# PksA: nanobody variants on a helical face

The binder covers a face of the target built entirely from helices. It is a mixed surface: small and greasy patches sit among acidic and basic side chains, so a binder has to bury nonpolar groups without stranding charges. The target is the HTH-type transcriptional regulator PksA, possibly only one domain of it, and the binder is a nanobody, a single antibody domain that makes contact mainly through three loops (CDR1 to CDR3). Everything below, both structures and verdicts on binding, was computed from predicted interfaces; nothing was measured.

Target sequence: MPKIVDAEARRQEVVQAVFRIIAGDGLERASLREVADEAGLAVGSVRHYFSSSDELLIYSFGVVIDRIAARLEAALASVEEAGPETSEQHHAVLNLLGQFLPLDEELAVDACVWMAFRHAARIKPVLAAEAERSHRTVAAIVGRLIMILSPGETDTQQTLVTEAERLLATMDGLCMHALLQPEWMTAEMCSDVLTAHLRSLRGVPAGS

Starting nanobody: EVQLVESGGGLVQAGGSLRLSCVASGIISEDDFMAWYRQPPGNERDWVATIGRYSAYYADSVKGRFTVSRDNAKNTLYLQMNSLEPEDTATYYCWDLMASIWGQGTLVTVSS

Computed backbone of the complex, before any changes:
Amino acid sequence: MPKIVDAEARRQEVVQAVFRIIAGDGLERASLREVADEAGLAVGSVRHYFSSSDELLIYSFGVVIDRIAARLEAALASVEEAGPETSEQHHAVLNLLGQFLPLDEELAVDACVWMAFRHAARIKPVLAAEAERSHRTVAAIVGRLIMILSPGETDTQQTLVTEAERLLATMDGLCMHALLQPEWMTAEMCSDVLTAHLRSLRGVPAGS
Amino acid sequence: EVQLVESGGGLVQAGGSLRLSCVASGIISEDDFMAWYRQPPGNERDWVATIGRYSAYYADSVKGRFTVSRDNAKNTLYLQMNSLEPEDTATYYCWDLMASIWGQGTLVTVSS
Repeated sequence: MPKIVDAEARRQEVVQAVFRIIAGDGLERASLREVADEAGLAVGSVRHYFSSSDELLIYSFGVVIDRIAARLEAALASVEEAGPETSEQHHAVLNLLGQFLPLDEELAVDACVWMAFRHAARIKPVLAAEAERSHRTVAAIVGRLIMILSPGETDTQQTLVTEAERLLATMDGLCMHALLQPEWMTAEMCSDVLTAHLRSLRGVPAGS
Repeated sequence: EVQLVESGGGLVQAGGSLRLSCVASGIISEDDFMAWYRQPPGNERDWVATIGRYSAYYADSVKGRFTVSRDNAKNTLYLQMNSLEPEDTATYYCWDLMASIWGQGTLVTVSS
């Protein structure tokens, strides 16, 4: 049966090439020409889907946000299924948080891309909307995680927001440390830091 | 306040197809992550699919058979289910991440 090229599949091919370039060579190298070469496509084929480098970067940032968030959402189900304060729940939580960290080759690509785009958004206004979305999306998932782990201890919205932002800051810091110092910031070290953070979370007093 | 209402469930023979809908009472933005989950009889709720702004992701058990989509103008999330198997029998729920709400669910029964 003849194979029909799907426009969505072709866009995803292009985006995967963007990710490989960012992870290997840096965001600055992700021009339409370089992306086409990496994808094995003519430049005109890439321009058919993306009229500018900015459009390609915005789309690519959006895709990595979606990909990371979907992994976190899928993992959150296992946390909810585990009974509270069990070793099964603790393991499910570490697995969920590990999806944000560069702990294997695929996760490392996503972590590199995530960090590169968010850093670039400080300078490139065209990326600002996706940078805001990246923060809101992951913070919402982390906030849901905190509500699961500390029911009633986040009775005020301010306490929940503070704890969600604190955990997210730990995750961002671990991601950066693991990318930059991989021989020291091993998976075991990241797990130890997360375990310490999670223990501190349970000490948060209920509001009144 | 956003409320979610699923519909389109029913009885179908193995190999058949169904399309589920989830209508939101508020505005579903392109920013909102939405998902389908299912709860088989006597079991826990399982993740089925998630749709973000640009892409969709699927559990391995449904990949290639199910397609999630949405129509933001109609505030509606869809799940197209093809090649249904008896193991797909479950109550199907939609979920909105930003609003942190579940729908009421719609029952799908796949007979052999």

Residues are numbered sequentially along each chain as shown. On the target, Asp66, Glu73 and Glu130 supply negative charge, while Arg133, Arg136 and Arg144 supply positive charge. Between them lie Ala69, Ala70, Ala74, Ala140 and Ile141, with Tyr59, Gly62 and Val63 towards one edge. In the starting model, CDR2 of the binder sat around Asp66 and Ala70, CDR1 reached Ala69 and Thr137, and CDR3 lay along Arg136, Ala140 and Arg144. Each variant below was compared with the reference, meaning the leading design at that point.

## 1. Y57F

The edit Y57F, in CDR2, made the modelled interaction plainly stronger, and Phe57 entered the reference. The old Tyr57 lay against the target's Asp66, Arg67 and Ala70, and Phe57 kept all three contacts. Nearby, the binder's Ser55 swapped a side-chain hydrogen bond to Asp66 for simple packing against it. Tyr57's hydroxyl had no recorded hydrogen bond to the target, so a likely reason is that a less polar ring suits this contact better.

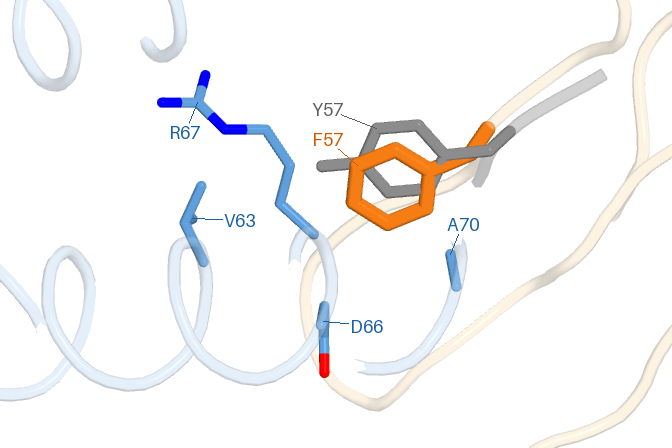
Close-up of Y57F, with the old side chain in gray, the new one in orange and the target's Val63, Asp66, Arg67 and Ala70 in blue. Each close-up shows one of several predicted models, with close polar atoms joined by dashes; the text follows the consensus of the predictions, so the two can differ.

## 2. M98K

With M98K, in CDR3, the modelled interaction became much weaker, so Met98 stayed. Met98 had rested on the target's Arg136 and Ala140. With lysine there, the prediction no longer settled on a trustworthy placement, and the new side chain's contacts cannot be described. Lysine brings a positive charge to a spot beside Arg136, which probably repels it.

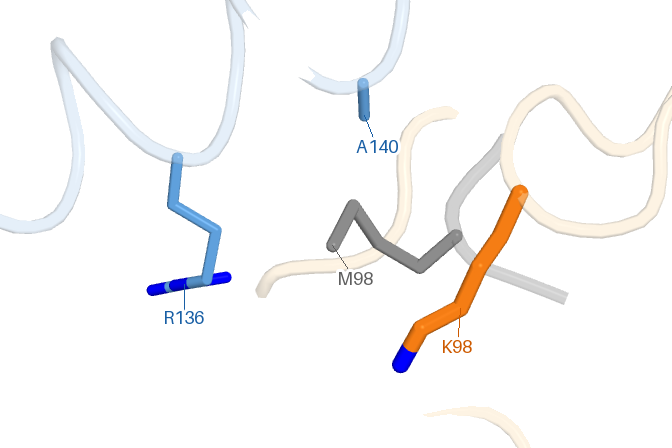
Close-up of M98K, with the target's Arg136 and Ala140.

## 3. G52D

The next edit, G52D in CDR2, weakened the modelled interaction greatly, and the reference kept Gly52. That glycine had only a marginal contact with the target's Asp66, and the model gave the aspartate variant no reliable placement. So little contact was at stake that its loss cannot account for the drop. Glycine has no side chain, so the added bulk may simply have lacked room.

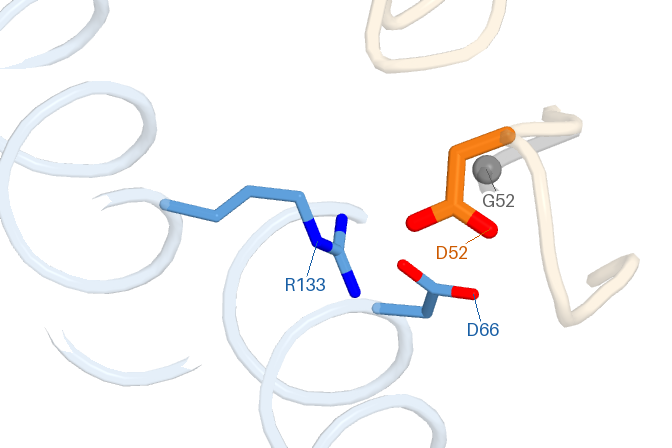
Close-up of G52D, the variant laid onto the earlier design's pose, with the target's Asp66 and Arg133.

## 4. S55A and W95D

Two edits were made together here, S55A in CDR2 and W95D in CDR3. The modelled interaction grew plainly stronger, and both were carried forward. Ser55 had packed against the target's Asp66 and bonded to it through its backbone; Ala55 kept the backbone bond. Trp95 had hydrogen-bonded to Glu73 and packed on Arg144, whereas Asp95 formed a salt bridge with Arg144 while sitting uncomfortably near the like charge of Glu73. The binder's Asp96 and Leu97 also gained backbone hydrogen bonds to Arg144, and Met98 lost its contact with Arg136. Pairing opposite charges at Arg144 may have helped, but the two edits were never separated, so neither can claim the gain.

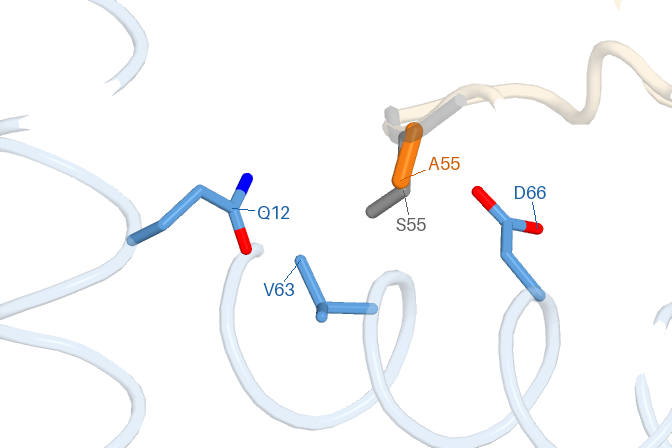
Close-up of S55A, with the target's Gln12, Val63 and Asp66.

## 5. G52S

G52S put a small polar side chain at the CDR2 glycine, and the modelled interaction fell sharply. Gly52 therefore remained. As before, the glycine had offered the target's Asp66 only slight contact, and the serine variant had no dependable placement. Serine is small and uncharged, so charge is not needed to explain the loss; even modest bulk may be unwelcome here.

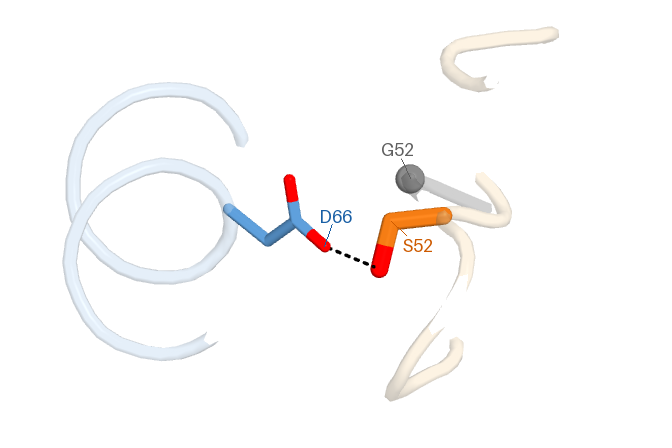
Close-up of G52S, with the target's Asp66.

## 6. Y54K and D95Y

This variant combined Y54K in CDR2 with D95Y in CDR3. The modelled interaction was far weaker, and neither edit was kept. In the reference, Tyr54 was a broad anchor: it lay against the target's Tyr59, Gly62, Val63, Glu130 and Arg133, hydrogen-bonded to Glu130, and used its backbone to bond to Asp66. Asp95 held the salt bridge with Arg144. No reliable pose emerged for the pair. The variant gave up both an aromatic anchor and a charge pairing, either of which could matter, and the result does not say which did.

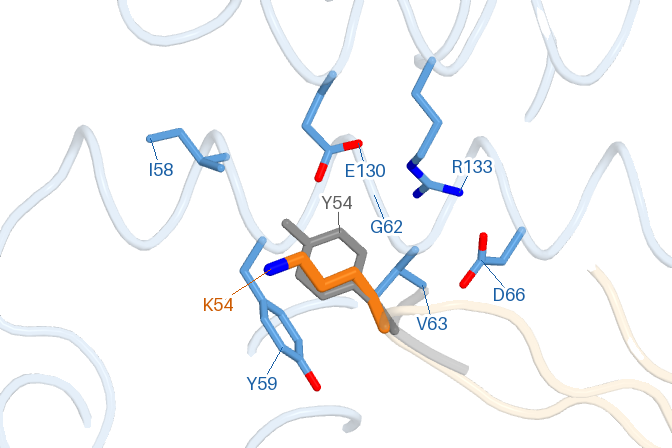
Close-up of Y54K, with the target's Ile58, Tyr59, Gly62, Val63, Asp66, Glu130 and Arg133.

## 7. T50V and S100E

T50V in CDR2 and S100E in CDR3 were tried together; the modelled interaction weakened by a wide margin, and the reference stood. Thr50 had packed on the target's Ala70 and hydrogen-bonded to Glu73, while Ser100 had hydrogen-bonded to Arg144. The model could not place the double variant with confidence. Valine's side chain cannot hydrogen-bond, which may have cost the link to Glu73. Glutamate near Arg144 might have looked favorable on charge alone, so the contacts leave the share of each edit open.

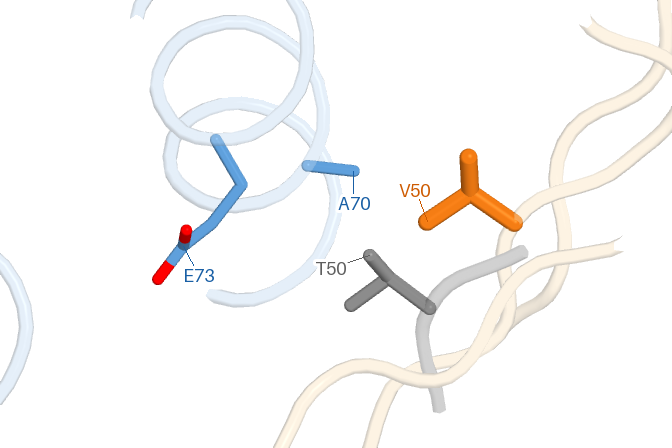
Close-up of T50V, with the target's Ala70 and Glu73.

## 8. G52L and A55N

Another CDR2 pair, G52L with A55N, left the modelled interaction much weaker, and both positions kept their reference residues. Gly52 had sat close to the target's Asp66 without contributing much, and Ala55 had bonded to Asp66 through its backbone. The variant had no trustworthy pose. Both new side chains are larger than the old ones, so crowding is a reasonable guess, though the blame cannot be divided between them.

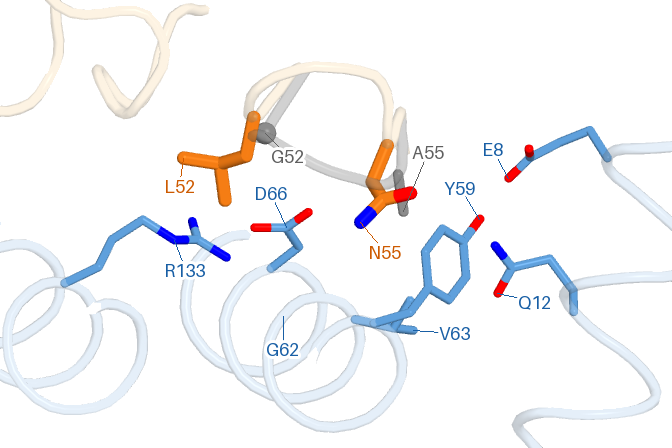
Close-up of A55N and G52L, the variant laid onto the earlier design's pose, with the target's Glu8, Gln12, Tyr59, Gly62, Val63, Asp66 and Arg133.

## 9. F33K

For F33K, in CDR1, the prediction was a far weaker interaction, and Phe33 was retained. The phenylalanine had nestled against the target's Asp66, Ala69 and Thr137. Lysine led to no dependable placement. Although Asp66 could in principle attract a positive charge, lysine is a poor substitute for a nonpolar side chain beside Ala69, which may be why the exchange cost so much.

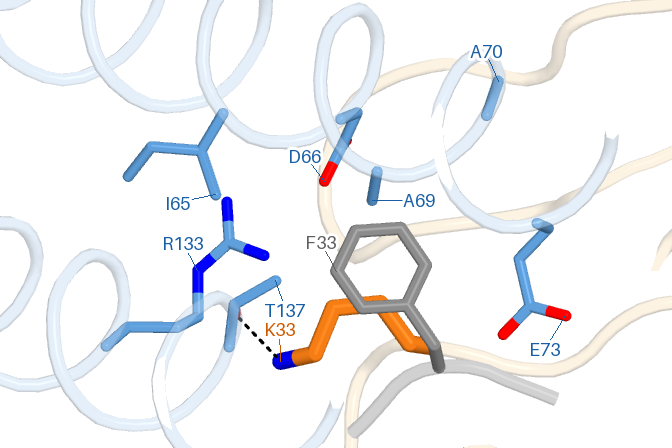
Close-up of F33K, with the target's Ile65, Asp66, Ala69, Ala70, Glu73, Arg133 and Thr137.

## 10. D96R

D96R, in CDR3, made the modelled interaction weaker, a plain loss but not a drastic one, and Asp96 stayed in the reference. Asp96 had hydrogen-bonded to the target's Arg144 through its backbone; Arg96 held no steady contact with the target. Elsewhere, the binder's Thr50 lost its hydrogen bond to Glu73 and Leu97 its packing on Ala140. Putting a positive charge near Arg144 may have pushed this part of the loop away.

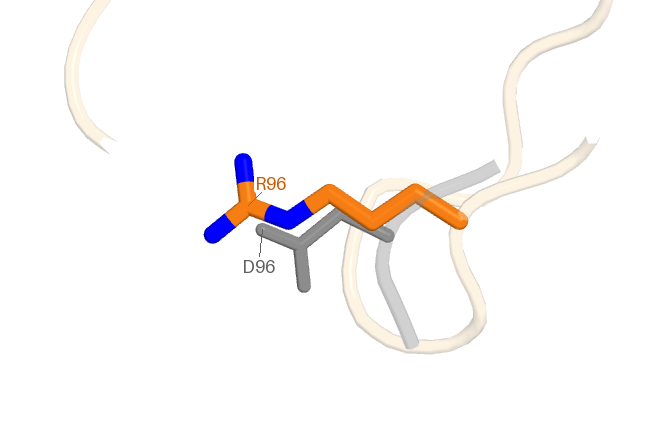
Close-up of D96R, where no target residue is close enough to be drawn.

## 11. L97Y

The CDR3 edit L97Y weakened the modelled interaction greatly and was not adopted. Leu97 had rested on the target's Thr137, Ala140 and Ile141. Tyr97 still met Ile141 but shifted towards Glu73 and Arg144, losing Thr137 and Ala140. Its own backbone bond to Arg144 survived, while that of the neighboring Asp96 vanished. The larger, more polar tyrosine probably fits this small nonpolar patch less well than leucine.

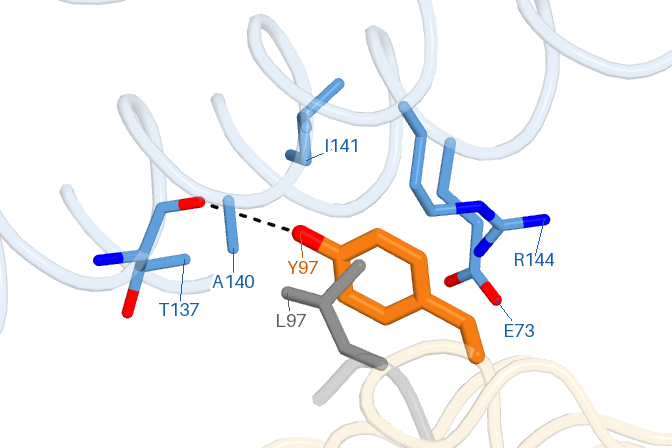
Close-up of L97Y, with the target's Glu73, Thr137, Ala140, Ile141 and Arg144.

## 12. Y54D

Y54D changed the CDR2 tyrosine alone, and the modelled interaction became far weaker, leaving Tyr54 in place. The reference side chain spanned the target from Tyr59 to Arg133 and hydrogen-bonded to Glu130. Aspartate had no reliable placement. It is much smaller than tyrosine, has no ring, and adds negative charge near Asp66 and Glu130, all of which could count against it.

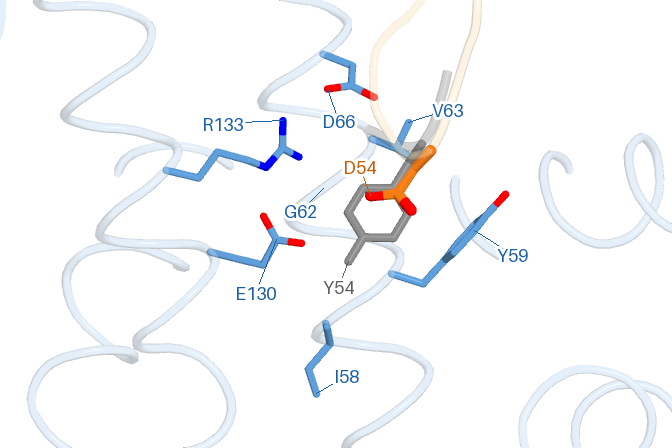
Close-up of Y54D, with the target's Ile58, Tyr59, Gly62, Val63, Asp66, Glu130 and Arg133.

## 13. Y54H

Y54H kept a ring at the same CDR2 position, yet the modelled interaction was again much weaker, and the reference did not change. Tyr54's wide set of contacts, including Tyr59, Val63 and Glu130 on the target, could not be traced in the variant for want of a confident pose. Histidine's ring is smaller and more polar, so being aromatic may not be enough here.

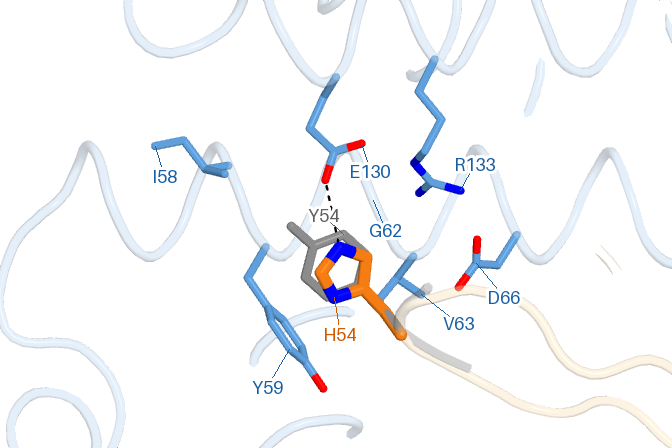
Close-up of Y54H, with the target's Ile58, Tyr59, Gly62, Val63, Asp66, Glu130 and Arg133.

## 14. F33I

F33I, in CDR1, made the modelled interaction far stronger, and Ile33 joined the reference. Ile33 kept the contacts with the target's Asp66 and Ala69 but lost Thr137. The binder's Asp31 lost its salt bridge with Arg136, and Arg53 lost its salt bridge with Glu130 along with an unfavorable closeness to Arg133. Most of these changes are losses, so the contacts do not explain so large a gain. At most, isoleucine preserves the nonpolar character of the position in a smaller side chain.

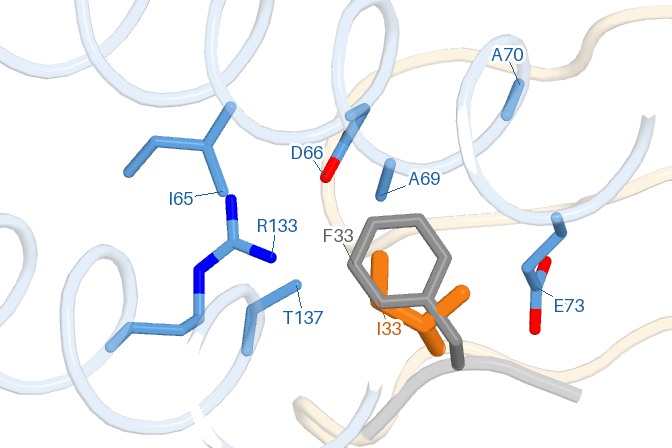
Close-up of F33I, with the target's Ile65, Asp66, Ala69, Ala70, Glu73, Arg133 and Thr137.

## 15. F57Q

Measured against the new reference, F57Q in CDR2 left the modelled interaction much weaker, and Phe57 stayed. Gln57 still touched the target's Arg67 and Ala70 but no longer Asp66. The binder's Ile33 also left Asp66, Asp96 lost its backbone bond to Arg144, and Leu97 lost Thr137. A regained salt bridge from Asp31 to Arg136 and new packing of Tyr37 on Ala77 did not make up for this. A polar, ringless side chain is probably a poor replacement for phenylalanine at this contact.

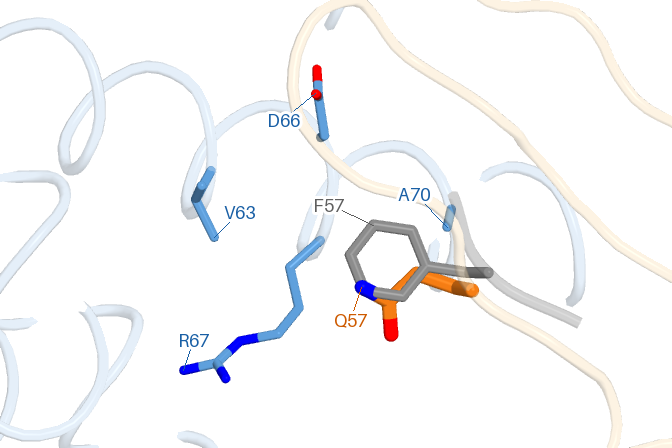
Close-up of F57Q, with the target's Val63, Asp66, Arg67 and Ala70.

## 16. G52R

G52R placed a long, positively charged side chain at the CDR2 glycine. The modelled interaction dropped steeply, and Gly52 remained. The target's Asp66 lies nearby and could have paired with arginine, but no trustworthy pose resulted. Bulk at this position again seems the simplest explanation.

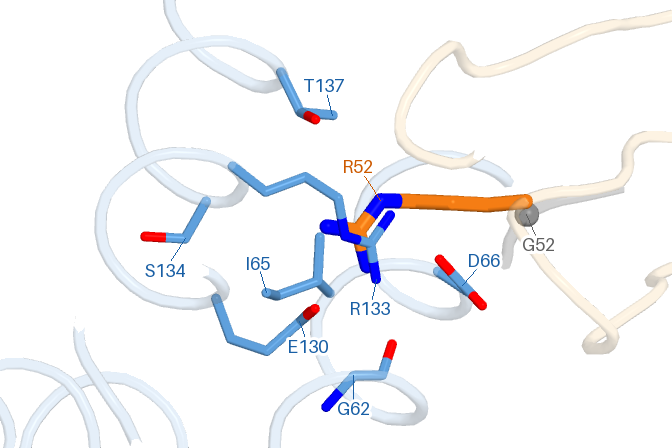
Close-up of G52R, the variant laid onto the earlier design's pose, with the target's Gly62, Ile65, Asp66, Glu130, Arg133, Ser134 and Thr137.

## 17. Y54H, with Ile33 in the reference

Y54H was repeated in the newer background, and the modelled interaction was once more far weaker, so Tyr54 was kept. This time the contacts could be read. His54 still touched the target's Tyr59 and Gly62 and kept its backbone bond to Asp66, but it lost Val63 and Glu130. The binder's Arg53 regained a salt bridge with Glu130, which did not compensate. The smaller ring probably covers too little of the surface.

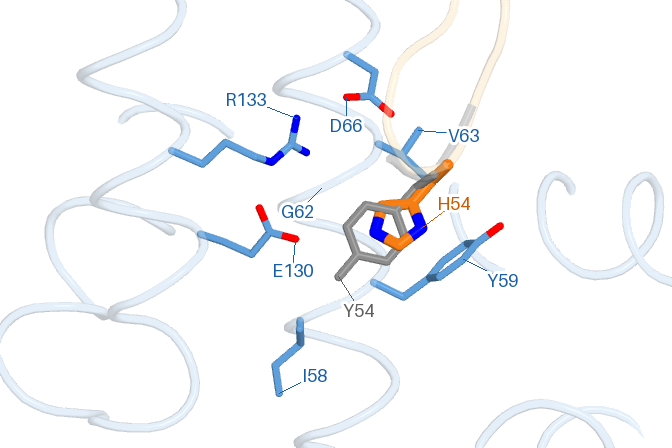
Close-up of Y54H, with the target's Ile58, Tyr59, Gly62, Val63, Asp66, Glu130 and Arg133.

## The final design

The overall best was the reference left after the last variant, carrying Y57F, S55A, W95D and F33I. Its modelled interaction was far stronger than that of the starting nanobody, with a confidently predicted interface.

Final nanobody: EVQLVESGGGLVQAGGSLRLSCVASGIISEDDIMAWYRQPPGNERDWVATIGRYAAFYADSVKGRFTVSRDNAKNTLYLQMNSLEPEDTATYYCDDLMASIWGQGTLVTVSS

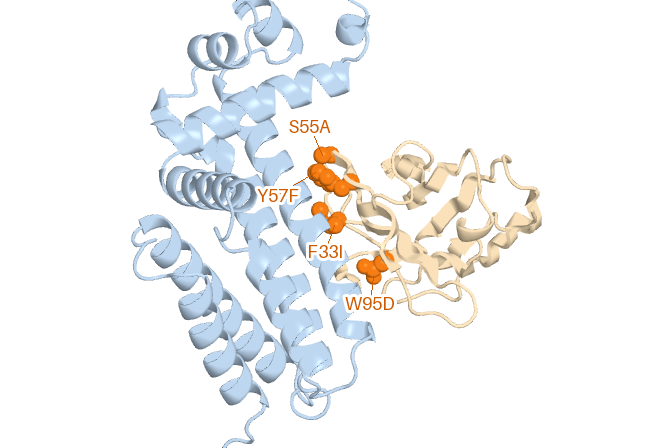
The whole final complex, with the target in pale blue, the binder in pale orange and the side chains that differ from the start as orange spheres.

## What this target wants from a binder

The predictions favor a nonpolar core in CDR1 and CDR2. Position 57 calls for an aromatic, nonpolar side chain against Asp66, Arg67 and Ala70: phenylalanine did better than tyrosine, and glutamine did much worse. Position 33 favors a nonpolar side chain by Ala69, with isoleucine well ahead of phenylalanine for reasons the contacts do not show, and lysine far behind. Position 54 wants tyrosine in full, since aspartate and histidine each cost a great deal alone, and lysine did so in a pair.

Position 52 is best left as glycine: aspartate, serine and arginine were all much worse alone, as was leucine in a pair. Alanine at 55 is compatible with the strongest design, though its own effect is unknown.

In CDR3, leucine at 97 suits the small patch around Ala140 and Ile141 better than tyrosine. Near Arg136 and Arg144, added positive charge is best avoided, as lysine at 98 and arginine at 96 suggest. Aspartate at 95 can pair with Arg144, but it was only ever tested alongside other edits, so its value is likely rather than shown. The same caution covers Thr50 and Ser100, which were changed only together. Trp47 and Arg53 also touch the target in the final model, but neither was varied, so their importance remains open.